The target is a phasin domain-containing protein from Bradyrhizobium, and the sequence used may be only one domain of it.

Target sequence: MTMQMSRRGKEYLETAQSLLRAARTMTDIVVATRLEMLANDYQRRAEKASSVDAARSSARSAGTRYESYP

Starting nanobody, the first reference: QVQLVESGGGSVQAGGSLRLSCAASGSISSFAVMGWFRQAPGKEREGVAALVIGEGIAYYANSVKGRFTVSLDNAKNTVYLQMNSLKPEDTALYYCAAILPSRRSSFSPGGVDYWGQGTQVTVSA

Co-folded model of the target and the binder:
Amino acid sequence: MTMQMSRRGKEYLETAQSLLRAARTMTDIVVATRLEMLANDYQRRAEKASSVDAARSSARSAGTRYESYP
Amino acid sequence: QVQLVESGGGSVQAGGSLRLSCAASGSISSFAVMGWFRQAPGKEREGVAALVIGEGIAYYANSVKGRFTVSLDNAKNTVYLQMNSLKPEDTALYYCAAILPSRRSSFSPGGVDYWGQGTQVTVSA
């Protein structure tokens, strides 16, 4: 059984990625850091959503982690 | 309970360098952000450098970009602030800060969960 991320988990990760891209364009440390913290919150939500789905389907959540930055 | 202990402050001539350290008594992995604030006499405490834990990306106040670098040594649970090309306006009490993950967290004085006691940096002309 191959691990798959849930639809809701995928939406949360897409939101996290969008927020991180926005953070990287910001010149204001407060705004940039705020966007980073929100992105981390969405990543945690994605992990939680995939963990619930994994319990139902015996799937793993390995694919729910946010993509690393440099 | 996490304790943050700063060190490395001192007096230096303009153009000089200093390296601040902030040792954390607990695991850094539980924080969303660690970083540095500063407060000059008669001014409000302001954010200087923020390090996003885990991702390792850093953000800086415009006044210090290109001169200051924040970094982390995970093995020592220690965050550093390398300050180069120091100017008299950098004179301030520098505080280490740690912020827990939260929807309401921000890199502002009100959003910080743990503060160090501060270390003085004095830059003379």

Every structure, contact and outcome below is a structure prediction model's opinion of the interface; nothing was measured in a laboratory.

## Candidate 1: Y59F

This candidate made one replacement in the binder's CDR2, Y59F. It was disfavored by the calculation, so the starting design remained the reference. In the reference, binder Y59 packed against target A23, R24, A32 and E36 and hydrogen-bonded to R24 and E36. F59 kept the contacts with A32 and E36 and added T33, but lost both hydrogen bonds and the packing on A23 and R24. Phenylalanine has the ring without the hydroxyl, so the lost polar contacts probably contributed.

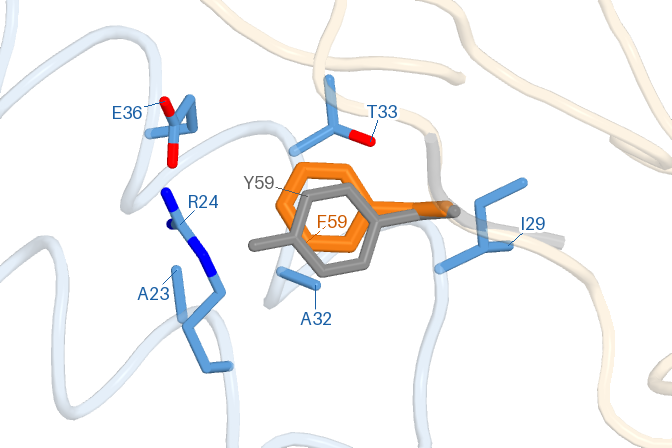
Y59F in close-up, with the old side chain gray, the new one orange and target residues including R24, A32, T33 and E36 blue. Dashes in these pictures mark polar contacts in a single prediction; only those that persist from model to model count as bonds in the text.

## Candidate 2: Y59D, I99V, S106L

Three replacements were made together: Y59D in CDR2, and I99V and S106L in CDR3. Predicted binding was greatly reduced, and the reference stood. Before the change, Y59 made the contacts described above, I99 packed on target M37, and S106 only grazed M37. The model gave no dependable placement for the new side chains. Aspartate is short and negatively charged, a doubtful substitute for tyrosine beside target E36, but the trial cannot separate its effect from the other two.

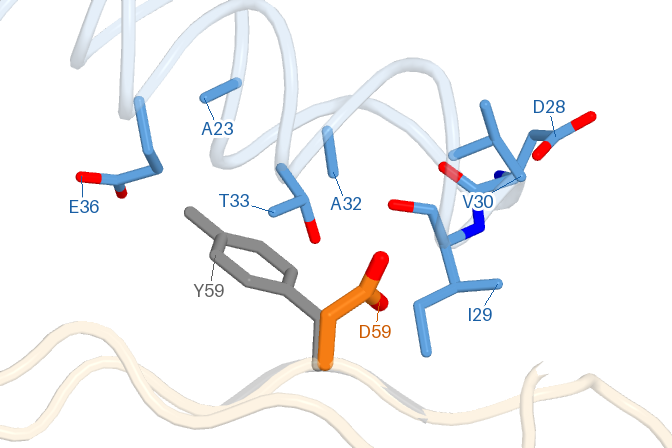
Y59D laid onto the reference's pose, near target A23, A32, T33 and E36.

## Candidate 3: I57L, Y59E, R103K

Here I57L and Y59E changed CDR2 while R103K changed CDR3. The set is expected to hurt binding badly, and it was not carried forward. In the reference, I57 packed on target R24, Y59 held its mixed patch, and R103 formed a salt bridge with D41 while lying near the like-charged R45. None of the new contacts could be read with confidence. Glutamate would bring negative charge close to E36, a plausible problem, though the blame cannot be divided among the three.

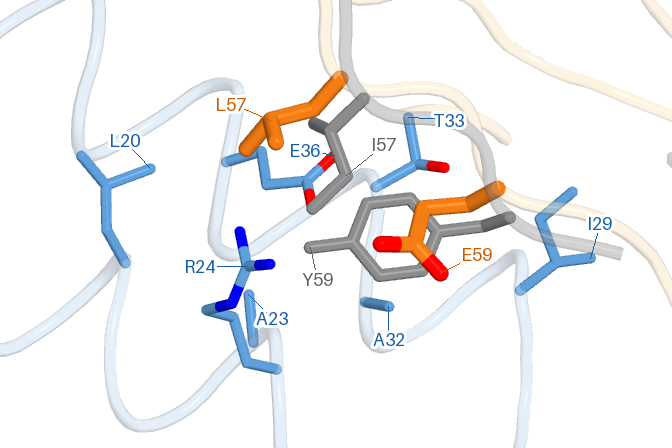
Y59E and I57L, shown with target residues including L20, R24, A32 and E36.

## Candidate 4: V52H, Y59A, S106Y

This candidate combined V52H and Y59A in CDR2 with S106Y in CDR3. The calculation disfavored it strongly, leaving the reference in place. V52 had packed on target E36, Y59 had supplied both packing and hydrogen bonds, and S106 had made only slight contact with M37. No trustworthy interface emerged afterward. Alanine removes nearly all of tyrosine's side chain, which likely cost contact, but histidine at 52 and the bulkier residue at 106 may have mattered as well.

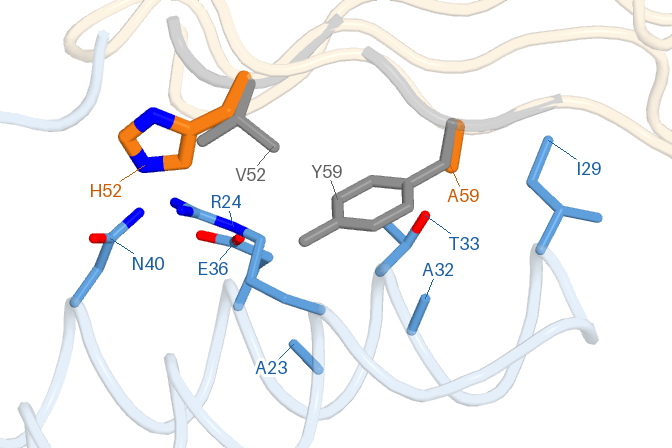
Y59A and V52H laid onto the reference's pose, near target R24, A32, E36 and N40.

## Candidate 5: E55W, I57W, S102K

Two tryptophans entered CDR2, E55W and I57W, alongside S102K in CDR3. Predicted binding fell sharply, and the reference was kept. Earlier, E55 made marginal contact with target Q43, I57 packed on R24, and S102 had no steady contact with the target. The model could not settle the altered interface. Two large aromatic side chains so close together may have been hard to accommodate; the lysine's share is unknown.

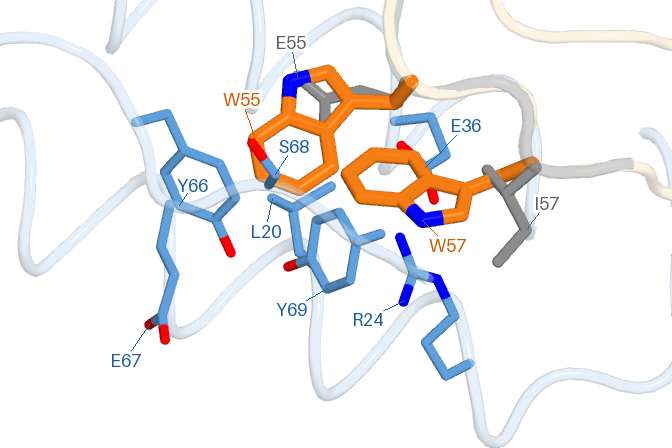
E55W and I57W laid onto the reference's pose, with target residues including R24, E36, Y66 and Y69.

## Candidate 6: Y59K

Y59K was tested alone in CDR2. It is expected to hurt binding severely, so the reference did not change. The tyrosine's contacts with target A23, R24, A32 and E36 were replaced by no reliably modelled arrangement. Lysine could in principle pair with E36, but it has no aromatic ring and brings positive charge toward R24, which may explain the loss. Because this was a single replacement, the predicted penalty belongs to it.

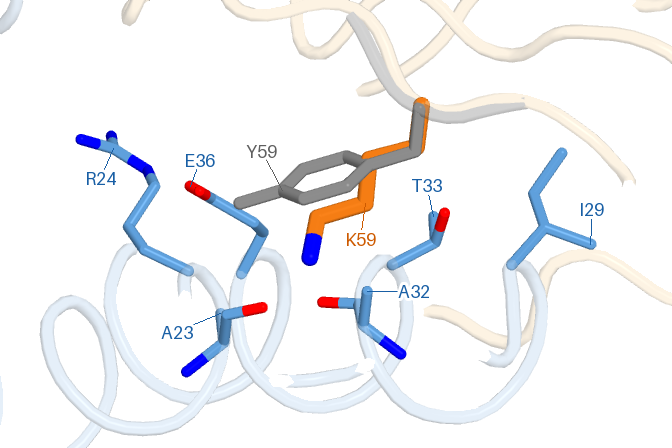
Y59K laid onto the reference's pose, near target A23, R24, A32 and E36.

## Candidate 7: R103H

The only replacement was R103H, in CDR3. It was disfavored by the calculation, and the reference survived again. R103 had formed a salt bridge with target D41, with the like-charged R45 nearby. No clear position for H103 could be assigned. Histidine is mostly uncharged at neutral pH, so a weaker attraction to D41 is a reasonable inference.

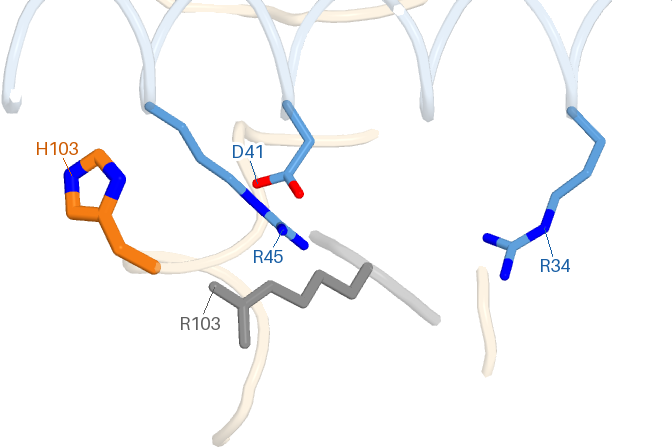
R103H laid onto the reference's pose, near target R34, D41 and R45.

## Candidate 8: V33I

In CDR1, V33I enlarged a hydrophobic side chain. Predicted binding was improved, and this design became the new reference. Both V33 and I33 packed on target T33 and M37, so the residue kept its partners. Elsewhere, S106 gained packing on R34, and the backbone of F107 gained a hydrogen bond to T33. There were costs too: Y59 lost its hydrogen bond to R24, R103 lost its salt bridge with D41, and E55 came near the like-charged E36. The extra methylene group may have filled the same hydrophobic spot a little better.

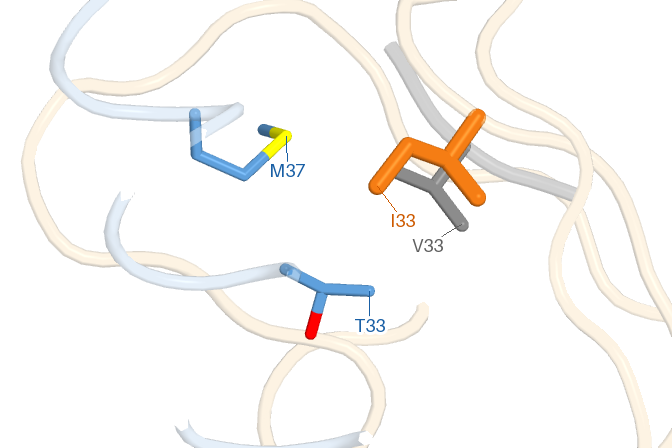
V33I in close-up, with target T33 and M37.

## Candidate 9: Y59F, S106W, F107S

Built on the I33 design, this candidate joined Y59F in CDR2 to S106W and F107S in CDR3. It is expected to hurt binding greatly, and the reference was retained. Y59 now packed on target A23, A32 and E36 and hydrogen-bonded to E36; S106 packed on R34; F107 packed on I29 and T33, with a backbone hydrogen bond to T33. No confident replacement contacts appeared. Losing the F107 ring probably removed hydrophobic contact, but the three effects cannot be told apart.

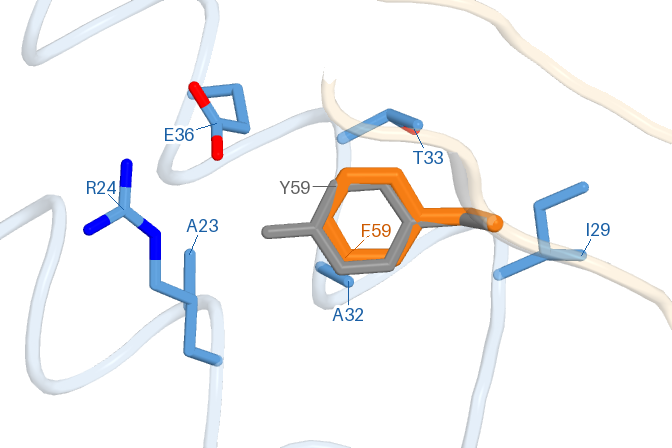
Y59F laid onto the reference's pose, near target A23, A32, T33 and E36.

## Candidate 10: Y59K, S105V, S108R

Y59K returned, this time with S105V and S108R in CDR3. Predicted binding was again greatly reduced, and the reference stayed. S105 had made light contact with target T33, R34 and M37, while S108 packed on V30. The new interface was too uncertain to interpret. The result agrees with the earlier trial of Y59K alone, and a large charged arginine beside V30 may have added to the difficulty.

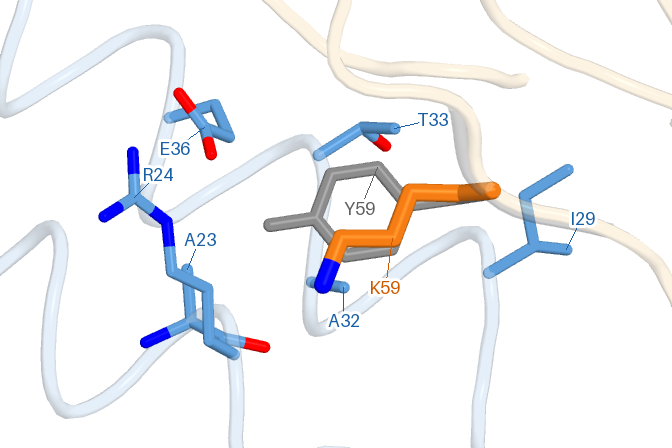
Y59K laid onto the reference's pose, near target R24, A32, T33 and E36.

## Candidate 11: E55R, I99V, R104L

This candidate reversed a charge in CDR2 with E55R and made two CDR3 replacements, I99V and R104L. It was favored by the calculation and became the new reference. E55 had formed a salt bridge with target R24 but sat near the like-charged E36. R55 instead paired with E36, packed on L20 and hydrogen-bonded to N40 and Q43. V99 lost the slight contact I99 had made with M37, and L104 gained a backbone hydrogen bond to R34. Opposite charges at 55 and E36 offer a likely reason for the gain, though the three replacements were never separated.

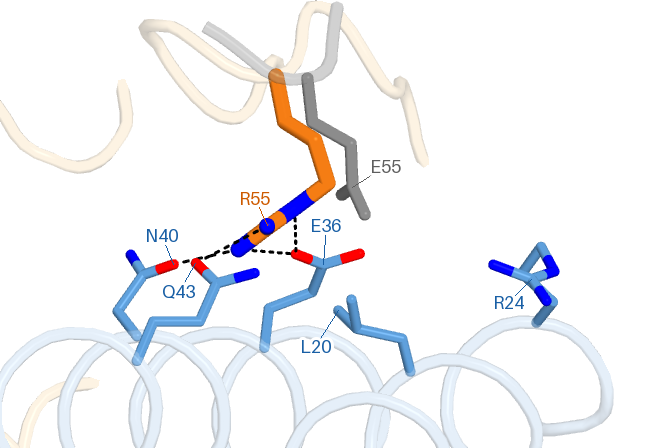
E55R in close-up, with target L20, R24, E36, N40 and Q43.

## Candidate 12: I33L, R55N, R103S

I33L in CDR1, R55N in CDR2 and R103S in CDR3 were tried together. The calculation strongly disfavored the combination, so the reference was unchanged. I33 had packed on target T33 and M37, R55 had held its network around E36, and R103 had packed on D41 near the like-charged R45. None of these contacts had a dependable successor. Two positive charges were removed facing acidic target residues, which probably hurt, but the contribution of I33L remains open.

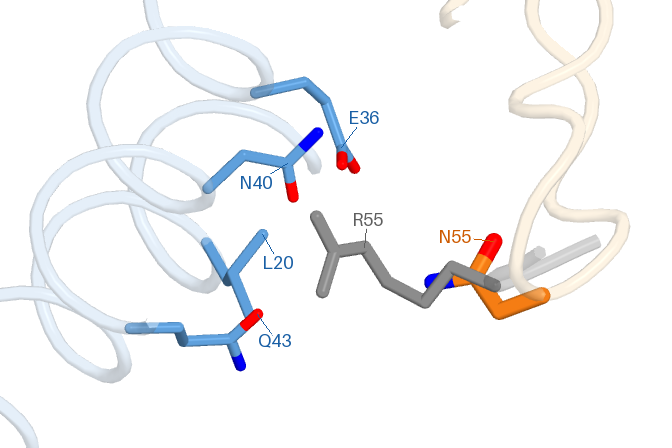
R55N laid onto the reference's pose, near target L20, E36, N40 and Q43.

## Candidate 13: A50S

A50S placed a small polar side chain in CDR2. Predicted binding was reduced, and the reference was kept. Locally the change looked productive: A50 packed only on target I29, whereas S50 touched I29 and T33 and hydrogen-bonded to T33. In CDR3, however, R103 lost its packing on D41, S105 its packing on M37 and S106 its packing on R34, while I57 gained contact with E36 and R103 a backbone hydrogen bond to R34. The added hydrogen bond evidently did not compensate in the model, perhaps because of those CDR3 losses.

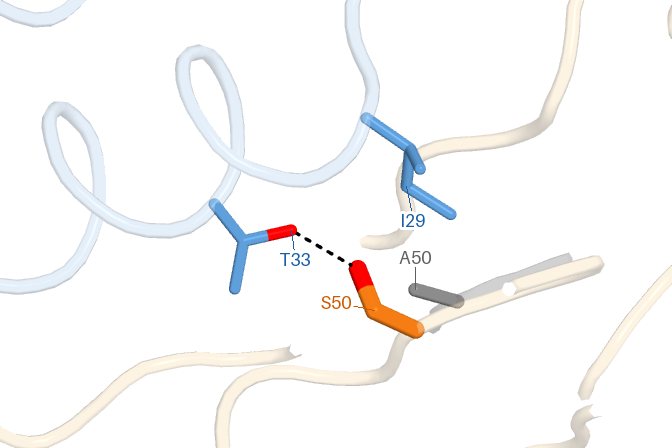
A50S in close-up, with target I29 and T33.

## Candidate 14: S105E, F107V, S108M

Three neighboring CDR3 positions changed: S105E, F107V and S108M. This is expected to hurt binding badly, and the reference held. S105 had packed on target M37 with a backbone hydrogen bond to R34, F107 had packed on T33 with a backbone hydrogen bond to the same residue, and S108 had packed on V30. The model offered no reliable view of the new contacts. Valine is smaller than phenylalanine and lacks its ring, one possible source of loss among three.

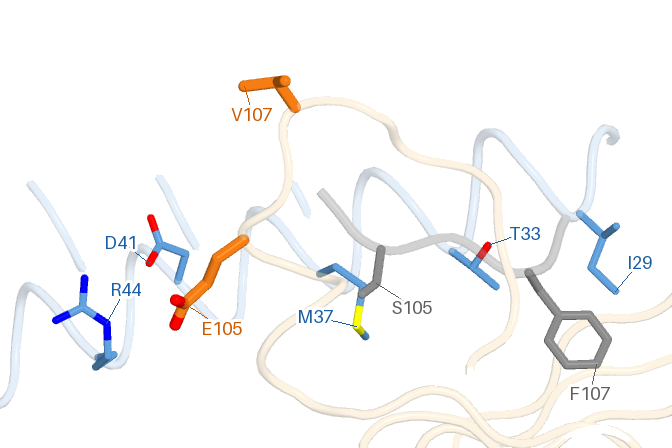
S105E and F107V laid onto the reference's pose, near target T33, M37, D41 and R44.

## Candidate 15: S108W

Only S108W was introduced, again in CDR3. Predicted binding dropped sharply, and the reference remained. Both S108 and W108 packed on target V30, so the listed contacts do not explain the size of the penalty. Tryptophan is far larger than serine, and crowding is a possible but unproven cause.

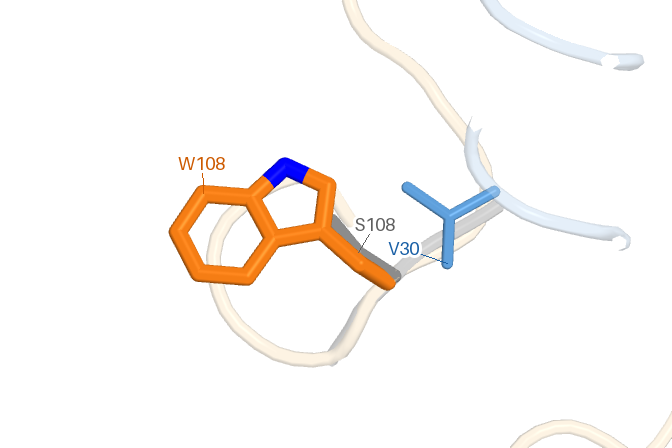
S108W in close-up, with target V30.

## Candidate 16: L104V

L104V exchanged one hydrophobic CDR3 residue for a smaller one. Predicted binding was essentially unchanged, so the reference was not replaced. The backbone hydrogen bond to target R34 persisted, and V104 added packing on R34, M37, L38 and D41. Against that, R55 lost its hydrogen bond to N40, and R103 lost its packing on D41 along with its proximity to R45. These gains and losses may roughly have cancelled.

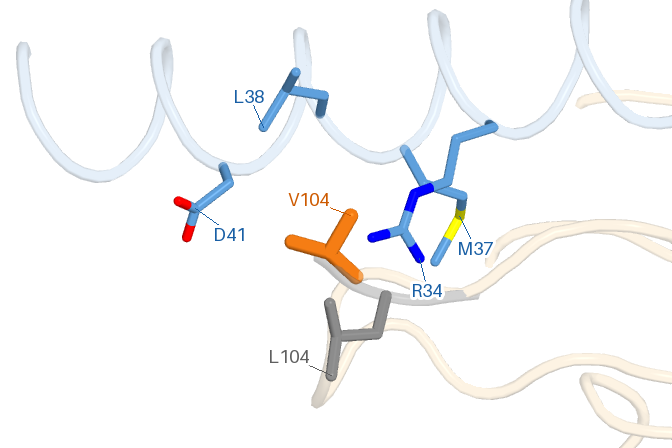
L104V in close-up, with target R34, M37, L38 and D41.

## Candidate 17: R55D, P101R, S106G

R55D in CDR2 was joined by P101R and S106G in CDR3. The set was disfavored by the calculation and was not carried forward. R55's contacts with target L20, E36, N40 and Q43 gave way to a D55 salt bridge with R24, with the like-charged E36 close by. R101 gained a backbone hydrogen bond to R44, while G106 kept only faint contact where S106 had packed on R34. Negative charge near E36 probably counted against the design, though the other replacements may share responsibility.

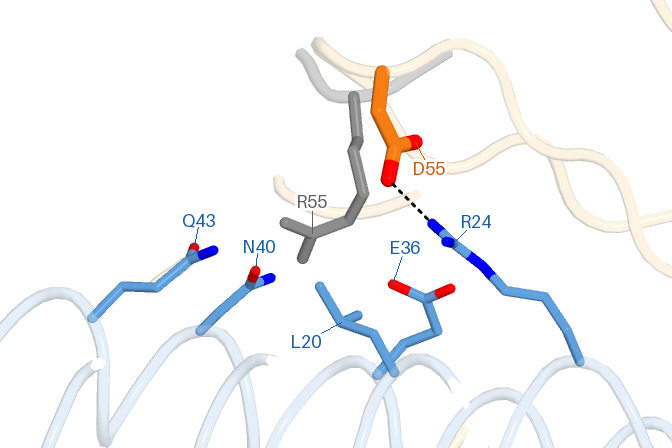
R55D in close-up, with target L20, R24, E36, N40 and Q43.

## Candidate 18: Y59R, S106A, S108G

The replacements were Y59R in CDR2 and S106A and S108G in CDR3. Predicted binding was greatly reduced, and the reference stood. Y59 had packed on target A23, I29, A32 and E36 and hydrogen-bonded to E36; S106 had packed on R34 and S108 on V30. No new contacts could be assigned confidently. Arginine might attract E36, but it lacks tyrosine's aromatic ring, a likely loss that cannot be isolated here.

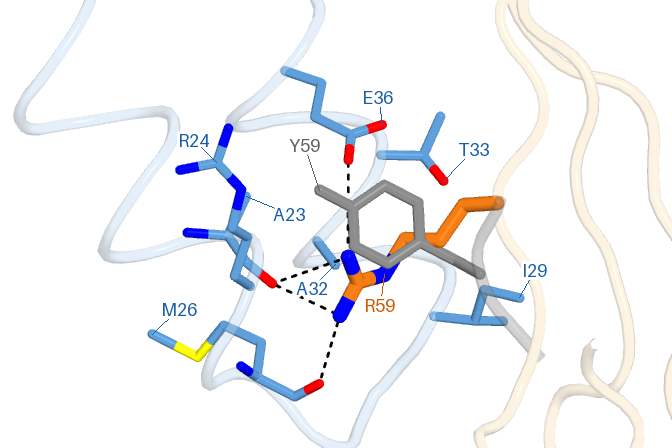
Y59R in close-up, with target residues including A23, R24, A32 and E36.

## The design that remained

The overall best was candidate 11, which carried V33I, E55R, I99V and R104L relative to the start. Its predicted binding was much improved over the starting design, with moderate confidence in the modelled interface.

Final nanobody: QVQLVESGGGSVQAGGSLRLSCAASGSISSFAIMGWFRQAPGKEREGVAALVIGRGIAYYANSVKGRFTVSLDNAKNTVYLQMNSLKPEDTALYYCAAVLPSRLSSFSPGGVDYWGQGTQVTVSA

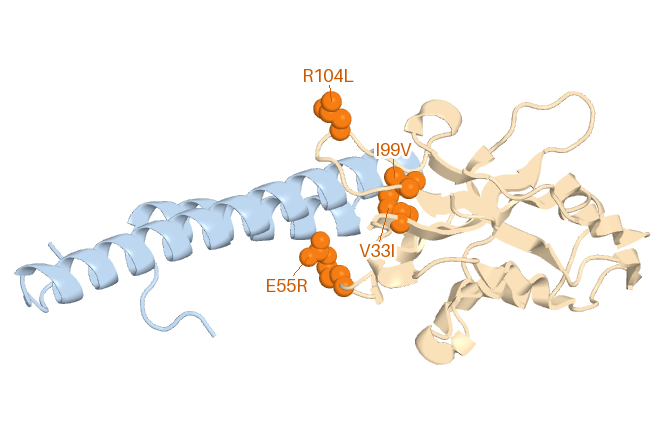
The whole final complex, with the target pale blue, the binder pale orange and the side chains that differ from the start as orange spheres.

## What this target wants from a binder

The predictions favor a binder that matches a mixed helical surface, with hydrophobic contacts set among charged ones. Position 59 is the clearest case: keep tyrosine, which offers both a ring and a hydroxyl. Phenylalanine alone was predicted to be worse and lysine alone far worse, while every other replacement there appeared only in disfavored combinations.

At 33, a branched hydrophobic residue suits target T33 and M37, with isoleucine favored over valine; leucine was tried only in a failing group. At 50, small and nonpolar alanine was preferred to serine, even though serine gained a hydrogen bond.

Position 55 appears to want arginine, facing E36, N40 and Q43. That lesson is tentative, since arginine arrived with two other replacements, and aspartate, asparagine and tryptophan were also tested only in company. At 103, arginine near D41 was favored over histidine, yet the design improved even when the modelled salt bridge was lost, so the exact pairing seems less essential than the residue.

In CDR3, leucine and valine were predicted to be equivalent at 104. Serine at 108 should stay small: tryptophan alone was strongly disfavored, although glycine in a combination did no better. Keeping F107 and the serines at 105 and 106 is the cautious choice, as their replacements were never tested singly. Above all, the calculations advise against judging a replacement by its own new contacts, because A50S gained some locally and was still expected to bind less well.